# Editing a nanobody against a peptidyl-prolyl cis-trans isomerase

Target, an isomerase from Actinomycetota: MEAVSATSGQKPEIEFPDGPPPADLVITDLVVGDGAEAVPGGTVEVHYVGVEFDTGDEFDSSWGRGESIEFPLRGLIQGWQDGIPGMRVGGRRQLVIPPEQAYGPAGGGHRLSGKTLIFVIDLLATR

Starting nanobody: DVQLQASGGGSVQAGGSLRLSCVASQNVLDSYEMGWYRQVPGSQRERVALIYSIGIIYAGSVEGRFTISRDNAKNSIYLQMNNLKPEDSAVYYCRAYKYKDYWGQGTQVTVSS

This is the structural model for those sequences.
Amino acid sequence: MEAVSATSGQKPEIEFPDGPPPADLVITDLVVGDGAEAVPGGTVEVHYVGVEFDTGDEFDSSWGRGESIEFPLRGLIQGWQDGIPGMRVGGRRQLVIPPEQAYGPAGGGHRLSGKTLIFVIDLLATR
Amino acid sequence: DVQLQASGGGSVQAGGSLRLSCVASQNVLDSYEMGWYRQVPGSQRERVALIYSIGIIYAGSVEGRFTISRDNAKNSIYLQMNNLKPEDSAVYYCRAYKYKDYWGQGTQVTVSS
């Protein structure tokens, strides 16, 4: 399929690593983009999907709405603020985010507290 | 299916505060996108504050003045509105989204100069 690049607007399938959740943020480029680079404190327009590491249950996705979302990074969970800079427009990046960079330790009052999260993020634009 | 009841609107002078509440008929706060929109007559509804899994997005015109929060035990979200301005006058709607939108009936906020 010469006319279709690897991330032409299709929701990714997430592959789960074996074993226990990593202790630290893990950043993996699934597709390296060739456009503008996201910088710390910048604004990004993304499609994304998030699943729980332990269960594979999807807890959020922009793909269901059919609309990308523009976020200023500094208002987001720490794992996104740390994991997205360096990503280039047209890229797809997986983040495995430990609880301390997401919703904190178990018992914190959020349904995702204490959980390691997997996000796959498509960067559509940045400024 | 999902019913949303917004309340807490009213009339205040500029610089005042109001707190809006939205109670959902079922436990939706953990699985639905929740937020507040507002509408003045003759305009489209505009986003005020939305809760996403990764963060909260505010309209630029309300950032620093409005705060959205949730209380899962009461199946409610809130909008604390401080330092209100006349341009904040509108009908405020609670919204829940999963596969489709669910809207409350709205609560009127009127800010006089």

The site included a hydrophobic patch (target F71, L76, I77, W80 and F119) and charged residues (target D60, R65 and R111). The binder's CDR2 loop met the patch, CDR1 lay near R65 and R111, and CDR3 touched R65. Numbering is sequential along each chain, not an antibody scheme.

Nothing was assayed; all structures and effects on binding were predicted by a model. Each mutant was compared with the parent sequence, the best design so far, and its edits were kept only if it did better.

## 1. L29->F and E33->V

In CDR1, L29 had no steady contact, while E33 formed a salt bridge with target R65 but lay near the like-charged target D60. Introduced into this binder, the edits were a predicted improvement, and both were kept.

F29 also lacked steady contacts. V33 packed against target R65, and binder D30 gained a salt bridge with target R111. Relieving charge repulsion may have helped, though neither edit was tested alone.

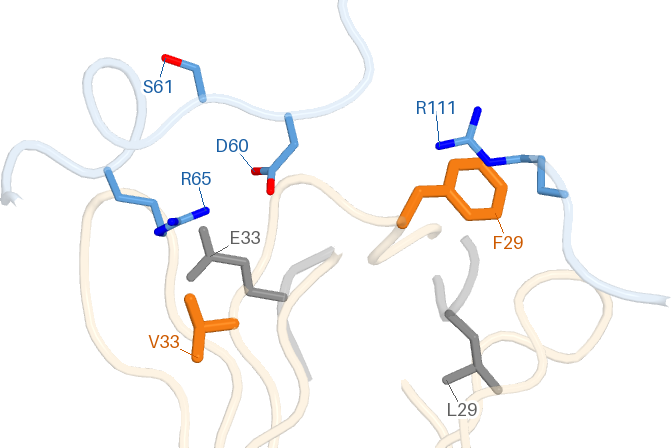
E33->V and L29->F near target D60, R65 and R111, with old side chains gray, new ones orange and target residues blue. Only one of the repeated predictions is pictured each time, with dashes for its possible hydrogen bonds; the text follows the consensus of the predictions, so the two can differ.

## 2. I56->P and Y99->L

I56 in CDR2 grazed target F71 and G75, and Y99 in CDR3 grazed target G64. Under these edits, predicted binding was better, and both were carried forward.

The new residues remained peripheral. Binder D30 traded its salt bridge for a hydrogen bond to target H110. Proline may have stiffened CDR2, but the contacts gave no clear explanation.

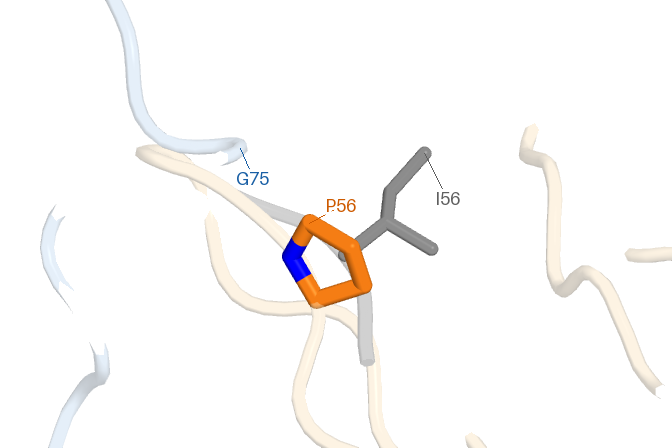
I56->P beside target G75.

## 3. G55->A

G55 in CDR2 lightly touched target F71, G75 and L76. The mutant was predicted to associate far less readily than the parent sequence.

The model could not place it reliably. Perhaps a methyl group did not fit, or the loop needed backbone angles that favor glycine.

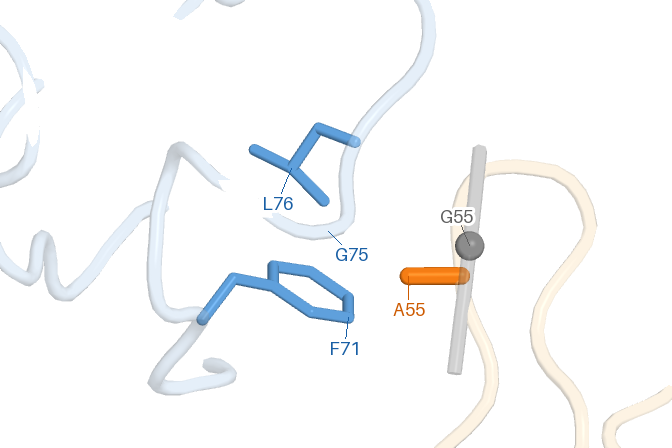
G55->A near target F71, G75 and L76.

## 4. V33->W and I54->M

V33 rested on target R65. I54 in CDR2 nestled among target Y48, F71, L76, I77, W80 and F119, with a backbone hydrogen bond to I77. Together, the edits were a large predicted setback.

No dependable complex emerged. Either bulky tryptophan or flexible, unbranched methionine could have spoiled the fit.

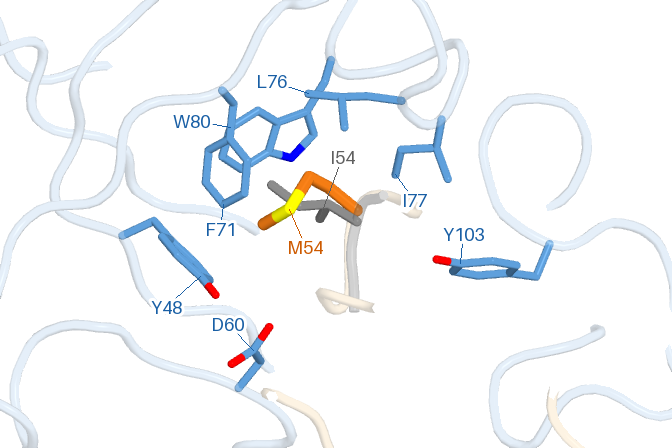
I54->M among target Y48, F71, L76, I77 and W80.

## 5. Y52->L and Y97->S

Y52 in CDR2 lay against target R65, I69 and F71. Y97 in CDR3 packed against target R65 and hydrogen-bonded to its backbone. Under these edits, modelled binding was much worse.

The binder's position was uncertain. Losing two aromatic rings probably removed useful packing around the arginine, although their shares could not be separated.

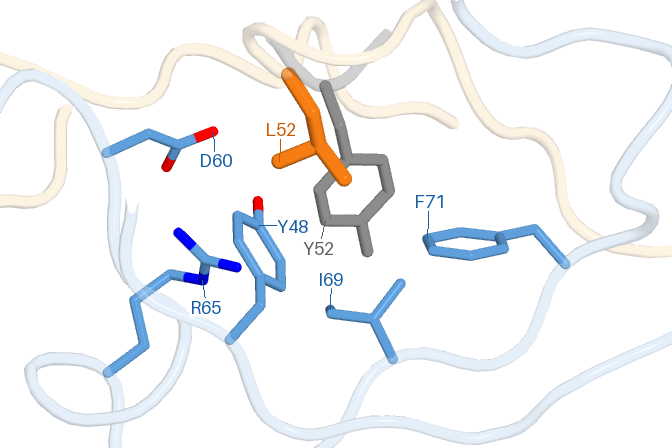
Y52->L near target R65, I69 and F71.

## 6. I54->F

I54 occupied the hydrophobic pocket lined by target F71, L76 and W80. The phenylalanine mutant was expected to associate far less readily than the parent sequence.

It had no trustworthy placement. Hydrophobicity alone seemed insufficient, and the large, flat ring may not have matched the pocket.

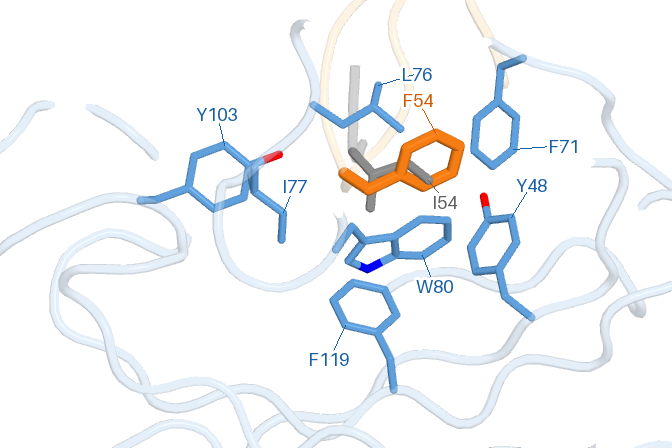
I54->F among target F71, L76, W80 and F119.

## 7. D30->R and I54->V

D30 in CDR1 hydrogen-bonded to target H110, and I54 sat in the pocket. In this binder, the pair was a major computed setback.

The model settled on no arrangement. Arginine might have repelled target R111, or valine, one carbon shorter than isoleucine, might have underfilled the pocket.

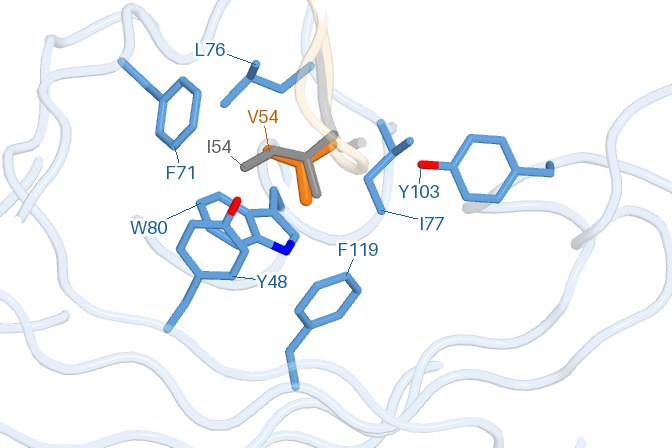
I54->V among target F71, L76, I77 and W80.

## 8. D30->Y and Y52->G

D30 bonded to target H110, while Y52 covered target R65, I69 and F71. With both replaced, predicted binding was far worse.

The bound geometry was unreliable. Glycine removed an entire packing side chain, a plausible cause, but tyrosine at position 30 may also have interfered.

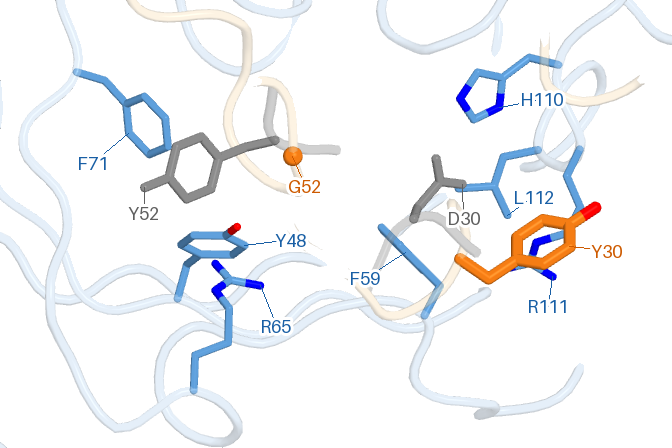
D30->Y and Y52->G, laid onto the earlier design's pose, near target F59, R65, F71 and H110.

## 9. Y97->F and K98->R

In CDR3, Y97 packed on target R65 and bonded to its backbone, while K98 brushed target G64 and R65. The mutant was predicted to associate much less readily than the parent sequence.

F97 kept the packing but, lacking a hydroxyl, lost the hydrogen bond. R98 stayed marginal, and binder D30 switched from target H110 to R111. The lost bond may have contributed, but these modest changes did not readily explain so large a drop.

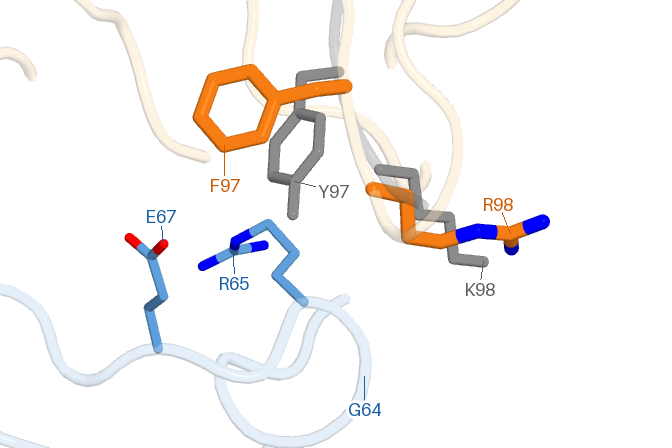
Y97->F and K98->R near target G64, R65 and E67.

## 10. I54->L

I54 contacted the pocket from target Y48 to F119. Introduced alone, its isomer leucine was a large predicted setback.

No credible complex was found. Leucine has the same size but branches one carbon farther out, suggesting that shape mattered here, as the phenylalanine mutant had also implied.

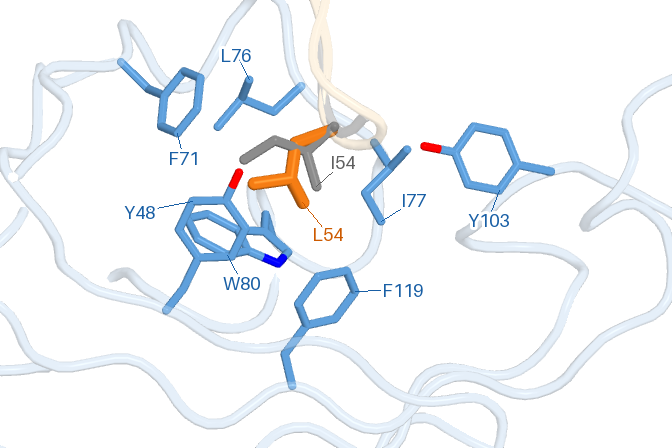
I54->L among target Y48, F71, W80 and F119.

## 11. S31->P and S53->D

S31 in CDR1 made backbone hydrogen bonds to target F59 and R65. S53 in CDR2 hydrogen-bonded to target D60 and, through its backbone, to target Y103. Under these edits, computed binding was far worse.

The binder could not be positioned with confidence. Proline lacks a backbone NH, and aspartate would bring negative charge beside target D60; either could have been responsible.

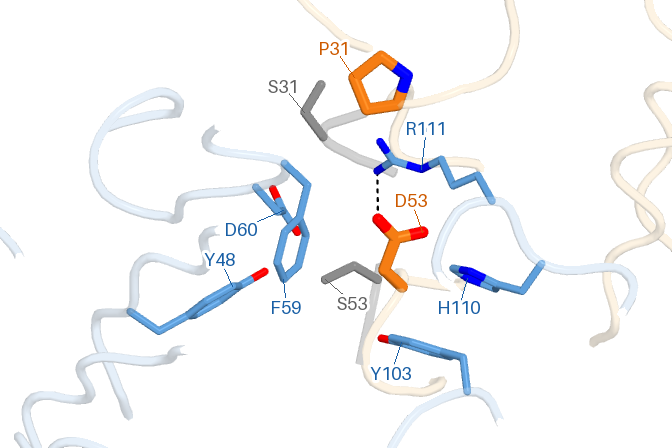
S53->D and S31->P near target F59, D60 and Y103.

## 12. D30->P

D30 held a hydrogen bond to target H110. The proline mutant was predicted to associate far more readily than the parent sequence, which it replaced.

P30 packed against target F59 and L112, and binder F29 moved from target R111 onto Y103, H110 and L112. Proline probably supplied nonpolar surface and held CDR1 in a shape that engaged F29. The gain came despite losing hydrogen bonds from binder S31 to target F59 and from binder Y97 to target R65, so neither appeared essential.

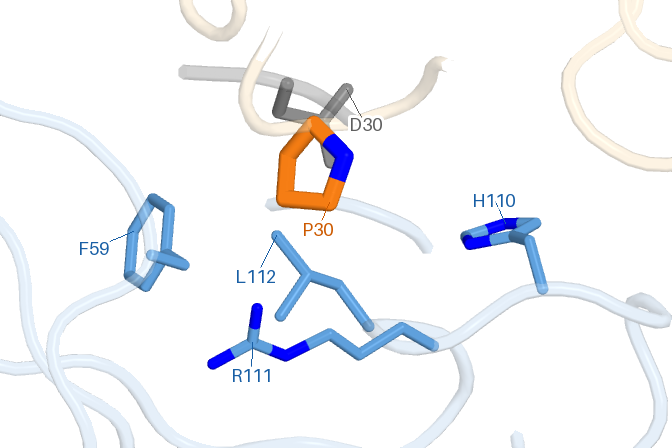
D30->P near target F59, H110, R111 and L112.

## 13. V33->W and I57->L

V33 touched target R65, and I57 in CDR2 lay on target F71. Introduced together, the edits were a severe predicted setback.

The complex was poorly defined. Both mutants carrying W33 fared badly, hinting at crowding, but each contained a second edit.

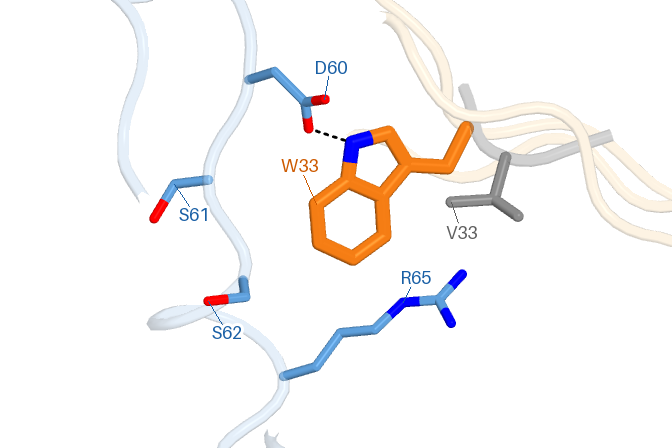
V33->W near target D60, S61, S62 and R65.

## 14. F29->V and P30->G

F29 packed against target Y103, H110 and L112, and P30 against target F59 and L112. Under these edits, modelled binding was much worse.

V29 made no steady contact, G30 only skimmed target R111, and binder framework residue A73 left target G109. Smaller residues and a looser backbone likely undid the CDR1 packing.

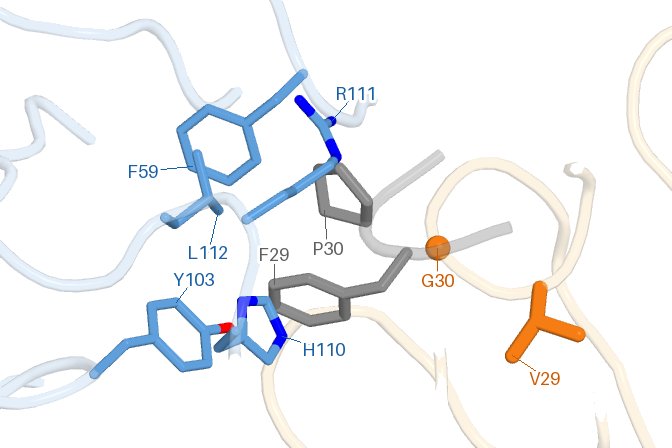
P30->G and F29->V near target F59, Y103, H110 and L112.

## 15. P30->G and S31->D

P30 lay on target F59 and L112, while S31 now only brushed target F59 and D60. The mutant was expected to associate far less readily than the parent sequence.

Both new residues made only faint contact. Binder F29 lost target Y103, and framework N72 and A73 lost target H110 and G109. This again suggested that proline organized its surroundings, although D31 might also have repelled target D60.

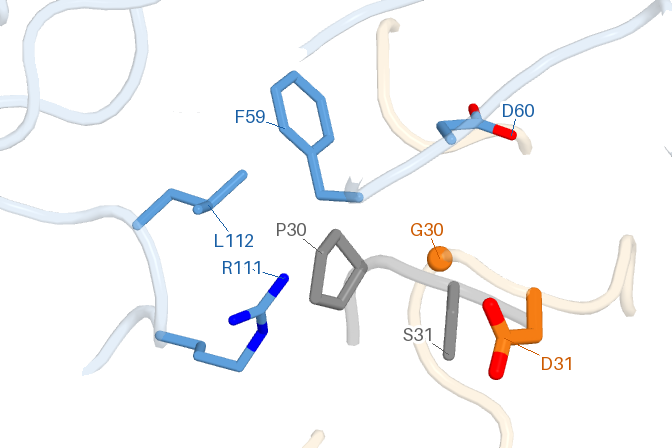
P30->G and S31->D near target F59, D60 and L112.

## 16. P30->L and Y52->I

P30 met target F59 and L112, and Y52 spanned target R65, I69 and F71. The pair was a large computed setback.

No reliable placement resulted. Aliphatic chains may have replaced neither proline's rigidity nor tyrosine's broad face, but the two effects were not separated.

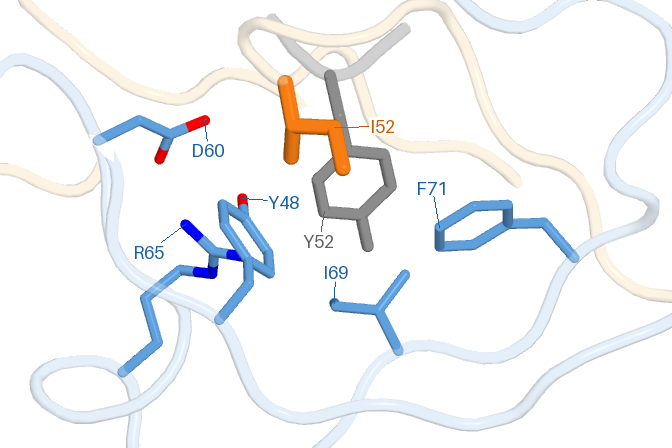
Y52->I near target R65, I69 and F71.

## What the target wants from a binder

The best design, mutant 12, combined L29->F, D30->P, E33->V, I56->P and Y99->L. Its interface was confidently modelled, and its predicted binding was far better than the starting nanobody's.

Final sequence: DVQLQASGGGSVQAGGSLRLSCVASQNVFPSYVMGWYRQVPGSQRERVALIYSIGPIYAGSVEGRFTISRDNAKNSIYLQMNNLKPEDSAVYYCRAYKLKDYWGQGTQVTVSS

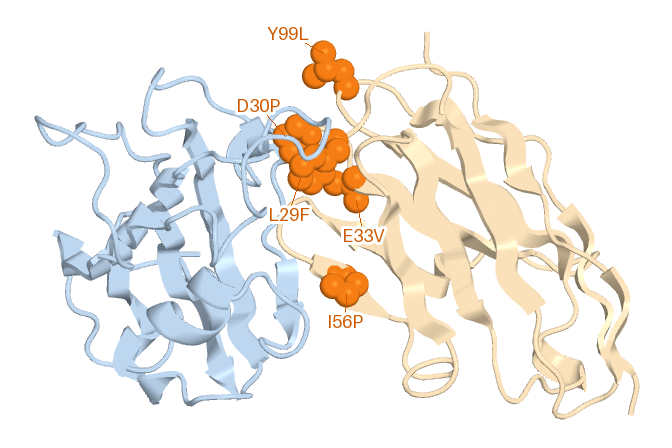
The final complex, with the target pale blue, the binder pale orange and side chains that differ from the start as orange spheres.

The predictions favored isoleucine at binder position 54, in the pocket of target F71, L76, I77, W80 and F119, followed by glycine at 55. In CDR1 they favored proline at 30 against target F59 and L112, with an aromatic residue at 29 against target Y103, H110 and L112. Single edits supported the choices at 30, 54 and 55.

Less certainly, they favored tyrosines at 52 and 97 and a small, uncharged residue at 33 around target R65, with serine at 53 bonding to target D60.

The predictions argued against reshaping residue 54 or enlarging residue 55. Paired edits also cautioned against glycine at 30, tryptophan at 33, loss of the ring at 52 and acidic residues near target D60.